# Mutational analysis of a minibinder against [ribosomal protein bS18]-alanine N-acetyltransferase

The target was [ribosomal protein bS18]-alanine N-acetyltransferase from Gammaproteobacteria.

Target sequence: MIEFLPMTAAHLDEVWAIEQRAHPFPWTESQIRETPSRIALNLVMRVDGKVAGYCFGQSVAGEVSLFNIAVDPGWQGQGLGRQLLAAFVTAAQADGGQDIWLEVRAGNTRASQLYLASGFELVSRRQDYYRADSSVSANGREDALIMKAQI

Starting binder sequence: QRRLTPEERRALVRPRRPLRAFLRALLARMQANAADAEAADDEDDEERYNAQRRRVIRELERLHDALESGSVRFRIRLR

A model of the two together, with the target as the first chain:
Amino acid sequence: MIEFLPMTAAHLDEVWAIEQRAHPFPWTESQIRETPSRIALNLVMRVDGKVAGYCFGQSVAGEVSLFNIAVDPGWQGQGLGRQLLAAFVTAAQADGGQDIWLEVRAGNTRASQLYLASGFELVSRRQDYYRADSSVSANGREDALIMKAQI
Amino acid sequence: QRRLTPEERRALVRPRRPLRAFLRALLARMQANAADAEAADDEDDEERYNAQRRRVIRELERLHDALESGSVRFRIRLR
């Protein structure tokens, strides 16, 4: 059974464990465990009662941001990333969101293709925005693609 | 509950071009601060970047509260 829930403190051990597995440059533990602000829009996806993915975002005045989305690598390849993104869009709409913004590494073609297929469009490109290792970038940085969807 | 005056209603920051540009600037700064914290090599630098990010979040909370309450006294200047 797949469930989408507001993120709570009880989820954070599982979220932190996934963060370390799912991202080449994970957020820090203190960022993951930070008490959410009143404008936070944070979701958890559970599969059979266990956290399998999550989103961190925020919603202010109809402008929504998706800051971090992850699916546990053990659950990838089953369309769960698309379902999680759709759940975030639904939560954003319910909160009165009109636009969702996100940023993605220029080299992350799979994610950017998922976002394009989900109604996001490329808006701009920020040079040297992300940290990258030498296997990806000679200067240690990677561009970000800035994408938006109207919802 | 106190009704806003016509002048107060005209002064309200609305989700139009100037407000959206302001929100985008704040979000860009928050994400840059998060990226700097992510790239930090030691705990003192990481905490410094995270403190800056939290400051931006507090400004966004103030904007959110002002818009919900209809207040016209919220000052929208971060630069």

All structures and effects on binding described here are computational predictions, not measurements.

## Contacts with target E34, I39 and Q58

R54E, in binder helix 3, lowered computed binding relative to the starting design, which served as the first template. R54 had packed against target E34 and formed a salt bridge with it, whereas the mutant could not be placed reliably on the target. Glutamate probably turned an attraction into a repulsion between two acids. The mutation was discarded.

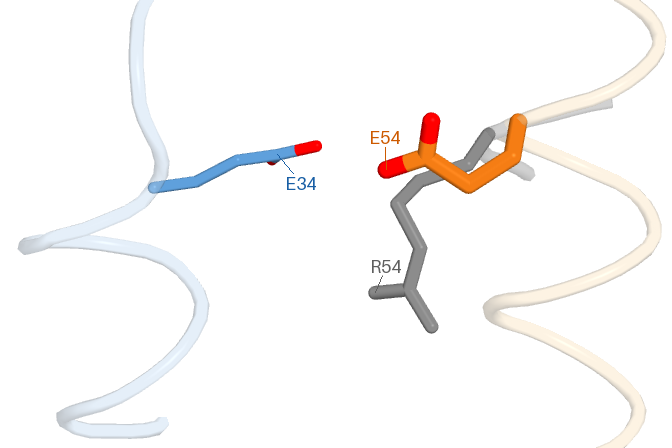
R54E beside target E34, with the old side chain in gray, the new one in orange and target residues in blue. Here and below, any dashes link polar atoms that lie close in one sampled model; only those that persist from model to model count as bonds in the text.

R24V+H64M was also less likely to bind, by the model, and was not kept. Binder R24, in helix 2, had rested on target W101, and binder H64, in helix 3, on target I39. Valine may have been too short to replace arginine, but the mutant's placement was uncertain and the two mutations could not be judged separately.

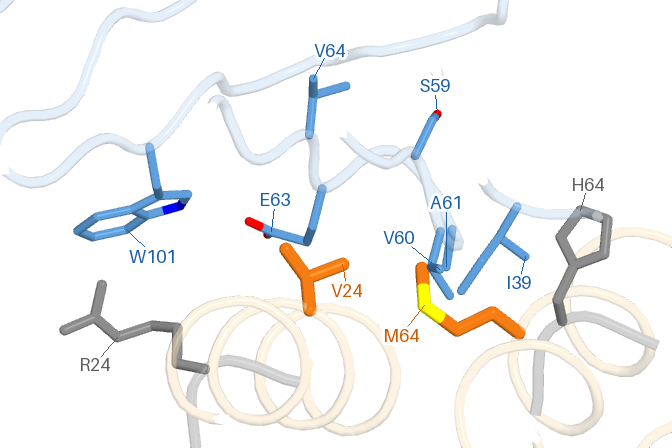
R24V+H64M laid onto the template's pose, with target residues including I39, V60, E63 and W101.

L27N left computed binding about the same. The leucine in binder helix 2 had packed against target Q58; the asparagine hydrogen-bonded to that residue instead, and the binder shifted position. A glutamine offers both a carbon chain and a polar amide, which may explain why either partner served. The template retained L27.

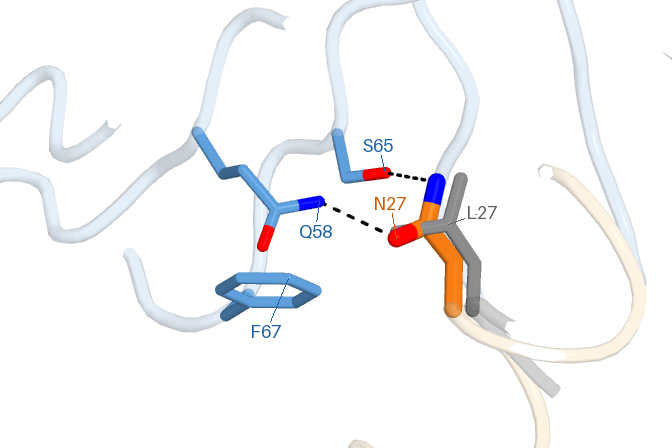
L27N with target Q58, S65 and F67.

R17H+M30Q+A32D raised computed binding and became the template. In binder helix 2, M30 had packed against target Q58 and F67, whereas Q30 hydrogen-bonded to Q58. Binder A32 had only grazed target Y129, while D32 formed a salt bridge with target R126. Loop position 17 made no stable contact with either side chain. The new polar pairs plausibly outweighed the lost packing, which included that of binder Q31 on target F67, although no mutation was tested alone.

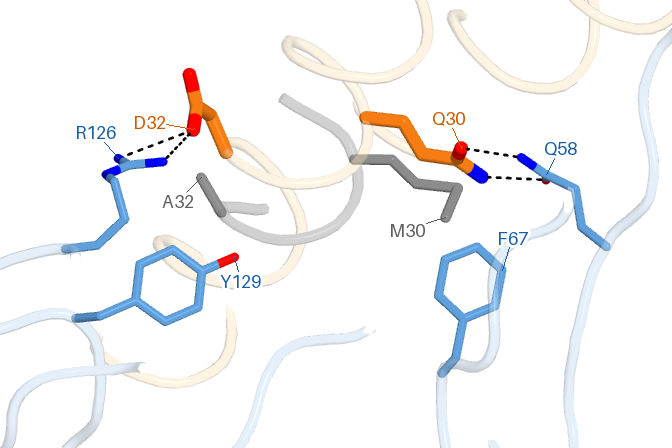
M30Q+A32D with target Q58, F67, R126 and Y129.

## The faces of binder helices 2 and 3

Q30Y+E46Q+L67R sharply reduced computed binding and was rejected. In the template, binder Q30 hydrogen-bonded to target Q58, while in helix 3, E46 lay at the edge of target T28 and L67 packed against target A61. No dependable binding position emerged for the mutant. A bulky ring in place of the glutamine, or a charge in place of the leucine, could each have disturbed the fit.

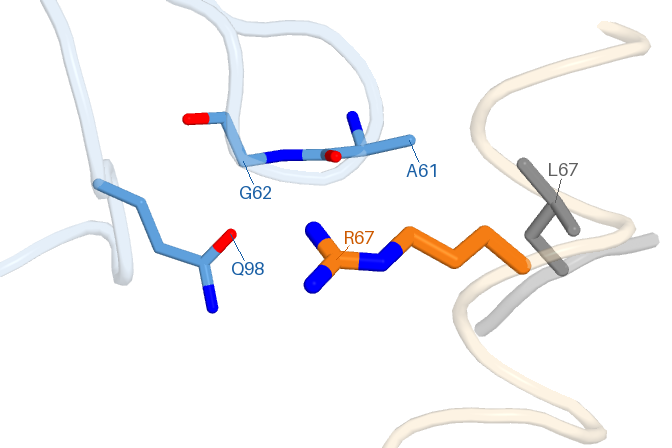
L67R with target A61, G62 and Q98.

Q31I+D65P+E68D was far less likely to bind, by the model, and the template stood. Binder Q31 had hydrogen-bonded to target E103, binder D65 had formed a salt bridge with target R38, and binder E68 had no lasting contact. Isoleucine and proline can make neither polar interaction, and proline also tends to break helices. These were plausible causes, though the mutant's uncertain placement left their shares unresolved.

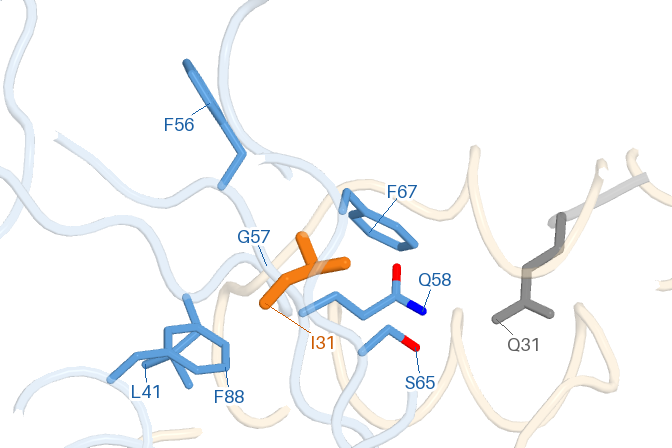
Q31I laid onto the template's pose, with target residues including F56, Q58, S65 and F67.

With A39W+R53D, computed binding hardly moved. Binder A39, in helix 2, had lightly brushed target R131 and R141, and the larger tryptophan packed against R141. In helix 3, R53 had formed a salt bridge with target E34, but D53 had no stable partner. Binder V13 also gained packing on target A61, and binder E38 gained hydrogen bonds with target R131. Gains and losses may have cancelled, and neither mutation was retained.

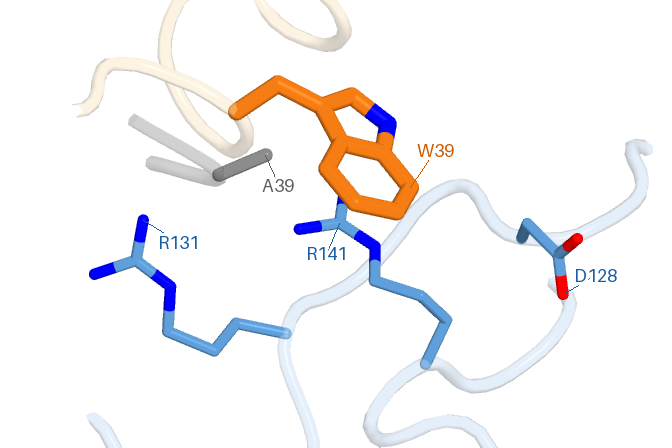
A39W with target D128, R131 and R141.

A11Q+R58E was expected neither to help nor to hurt. Binder positions 11, in helix 1, and 58, in helix 3, had no steady contact with the target before or after, which probably explains why even a charge reversal was tolerated. Binder R20 gained packing against target E63, but the template was unchanged.

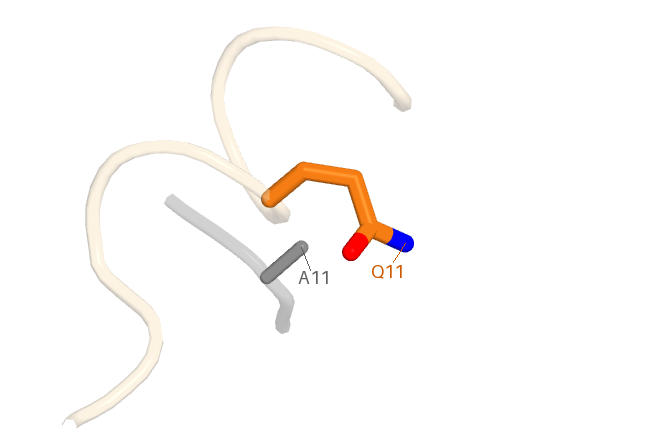
A11Q, with no target residue near enough to be drawn.

E7A+E68M was more likely to bind, by the model, and was carried forward. Position 7, in binder helix 1, made no stable contact in either form. In helix 3, M68 packed against target A61, which the glutamate had not engaged. Binder V13 also packed on A61, binder H64 hydrogen-bonded to its backbone, and binder Q31 packed on target E103, although binder E61 lost its salt bridge with target R38. A flexible nonpolar side chain plausibly suited the small alanine, but a contribution from E7A could not be excluded.

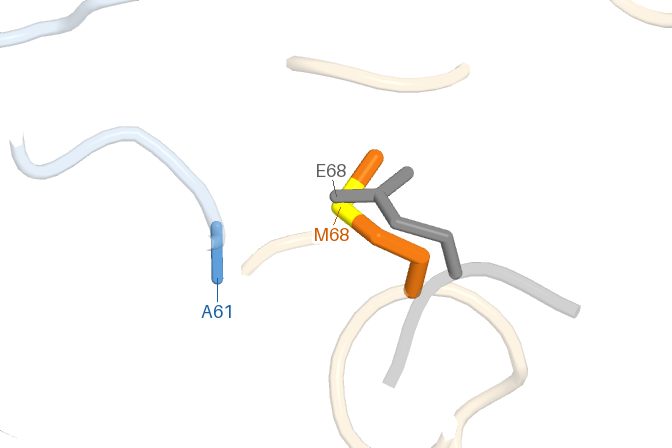
E68M beside target A61.

Computed binding went up with I57T, which joined the template. The isoleucine in binder helix 3 had made only glancing contact with target E34, S37 and I39, and threonine remained just as marginal against the latter two. The salt bridge between binder E61 and target R38 returned, while binder V13 lost its packing on target A61. A smaller, more polar residue may have let the neighboring turn of the helix settle against this loop.

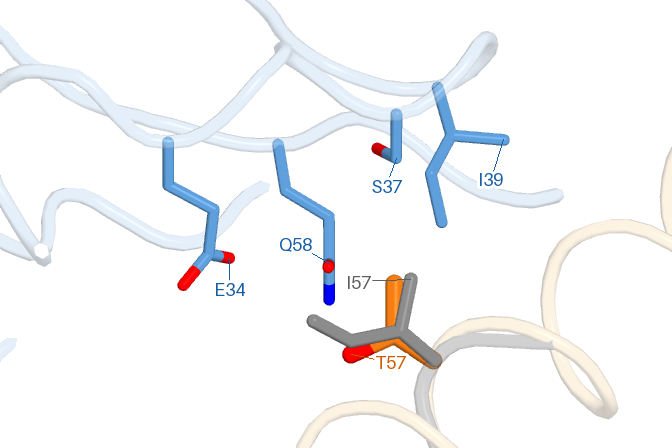
I57T with target E34, S37, I39 and Q58.

## The binder N-terminus and the contact with target E63

R3H+R9Y made no appreciable difference to computed binding and was set aside. Neither binder position, 3 in the N-terminal loop or 9 in helix 1, held a steady target contact before or after mutation, consistent with the neutral result.

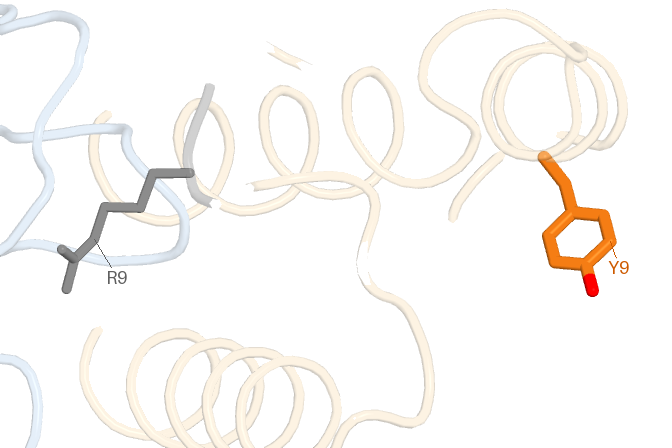
R9Y, with the template laid onto the mutant's pose and no target residue close enough to draw.

R20F was expected to hurt binding severely and was discarded. R20, in binder helix 2, had packed against target E63, formed a salt bridge with it and hydrogen-bonded to the backbone of target A61. The mutant had no reliable placement. Phenylalanine supplies neither a charge nor a side-chain hydrogen-bond donor, so this single mutation suggested that the arginine's polar contacts helped anchor the binder.

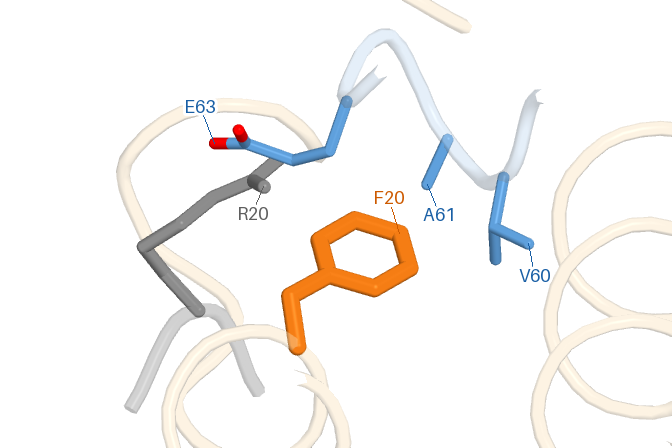
R20F laid onto the template's pose, with target V60, A61 and E63.

Q1M left computed binding essentially level. The binder's first residue had no stable target contact as either glutamine or methionine, and the template kept Q1.

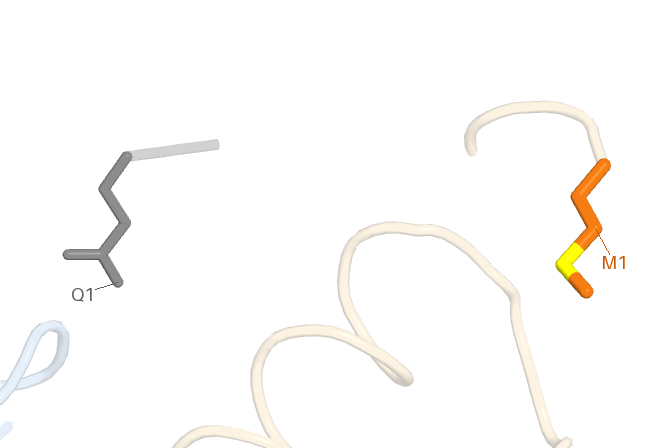
Q1M, with the template laid onto the mutant's pose and no target residue within drawing range.

For R20F+H64Q, computed binding fell steeply, and the mutant was dropped. It replaced both the binder arginine that engaged target A61 and E63 and the binder histidine that packed on target I39, and again could not be positioned with confidence. Because R20F alone had caused a large predicted loss, the result showed only that H64Q did not rescue it.

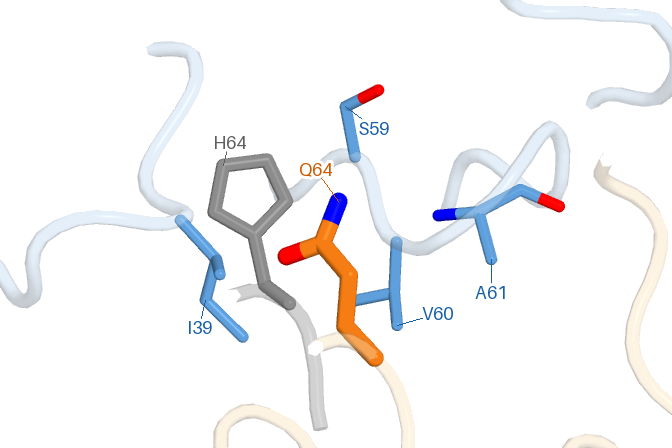
H64Q with target I39, S59, V60 and A61.

Q1M+V13I+R20Y was less likely to bind, by the model, and was not adopted. Binder position 1 still had no contact, and loop residue I13 lost the packing that V13 had made on target Q98. Binder Y20 packed against target V60 and E63 and hydrogen-bonded to target S65, but lacked the arginine's salt bridge and backbone hydrogen bond. The binder shifted: its R16 met target W101 and its R24 met target S65 and F67, while its L23 left target V60 and E63 and its L27 left E63. As with phenylalanine, a ring seemed a poor substitute for the charge, though V13I may have contributed.

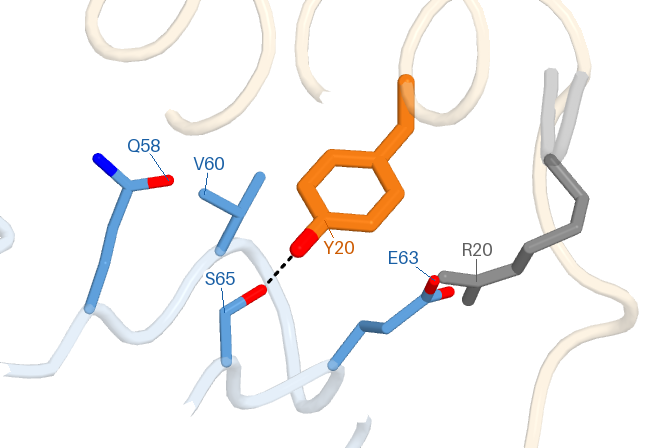
R20Y, with the template laid onto the mutant's pose, beside target Q58, V60, E63 and S65.

## Target T28 and the flanks of the interface

E46I increased computed binding and entered the template. Both side chains, in binder helix 3, only skimmed target T28, so direct contact did not explain the gain. Elsewhere, binder E38 gained packing on target Y130 and binder N50 hydrogen-bonded to target Q31. Binder R20 and L23 lost packing on target E63, as did binder L60 on target V60. The benefit may have come from a small adjustment in how the helices sat.

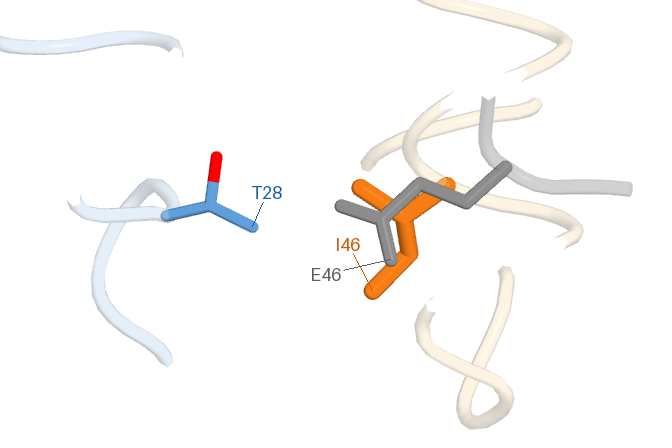
E46I beside target T28.

Computed binding went down with L27T+R54K, so the template was retained. Binder L27 had by now come to pack on target E63, whereas the shorter threonine made only faint contact with target Q58 and S65. Binder K54 still packed against target E34 but formed no salt bridge, despite its positive charge. Binder R24 gained contact with target W101, and binder Q31 with target F67 and Y129, but the two contacts that had arrived with E46I disappeared. Arginine's reach and broad charged group may matter at position 54, although L27T could equally have caused the decline.

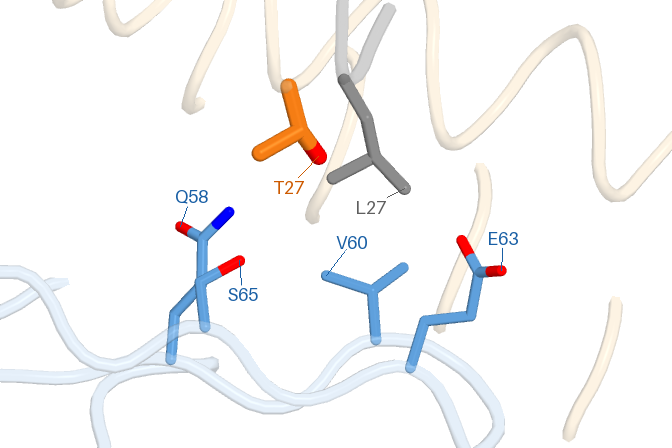
L27T with target Q58, V60, E63 and S65.

Q1M+F22Q was expected to help binding and became the template. Neither binder position 1 nor position 22, in helix 2, contacted the target steadily before or after. Binder L23 nevertheless regained packing on target E63, binder Q31 hydrogen-bonded to target R126, and binder D41 formed a salt bridge with target R141. Q1M alone had been neutral on an earlier template, which pointed tentatively to an indirect effect of F22Q.

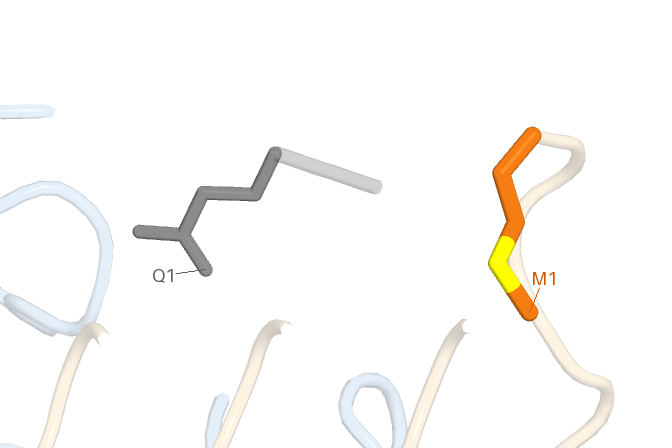
Q1M, with the previous template laid onto the mutant's pose and no target residue near enough to show.

## The complete interface

The best design combined Q1M+E7A+R17H+F22Q+M30Q+A32D+E46I+I57T+E68M. It was far more likely to bind than the starting design, by the model, and its interface was predicted with confidence.

Final binder sequence: MRRLTPAERRALVRPRHPLRAQLRALLARQQDNAADAEAADDEDDIERYNAQRRRVTRELERLHDALMSGSVRFRIRLR

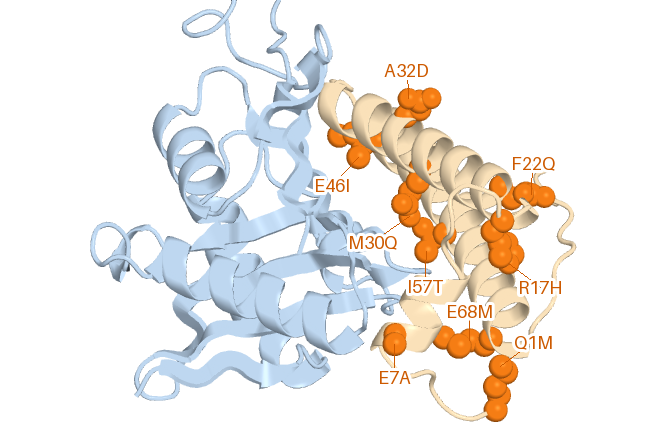
The final complex, with the target in pale blue, the binder in pale orange and side chains that differ from the start as orange spheres.

Overall, the predictions favored complementary charges along binder helices 2 and 3. Arginines at binder positions 20 and 54, facing target E63 and E34, had the clearest support from single mutations; binder R24 and R53 added salt bridges to the same respective acids. Acidic binder residues met the target's arginines: D32 paired with R126, D41 with R131 and R141, and E61 and D65 with R38. Binder amides supplied hydrogen bonds, from Q30 to target Q58, from Q31 to target E103 and R126, and from N50 to target Q31. Packing came from binder L23 and L27 around target V60 and E63, H64 on target I39, and A35 and E38 on target Y129 and Y130. At the margins, the predictions preferred threonine at binder position 57 and isoleucine at 46.

The predictions disfavored aromatic rings at binder position 20 and an acid at 54. With less certainty, because the mutations came in groups, they also argued against valine at 24, threonine at 27, tyrosine at 30, isoleucine at 31, lysine at 54, methionine at 64, proline at 65 and arginine at 67.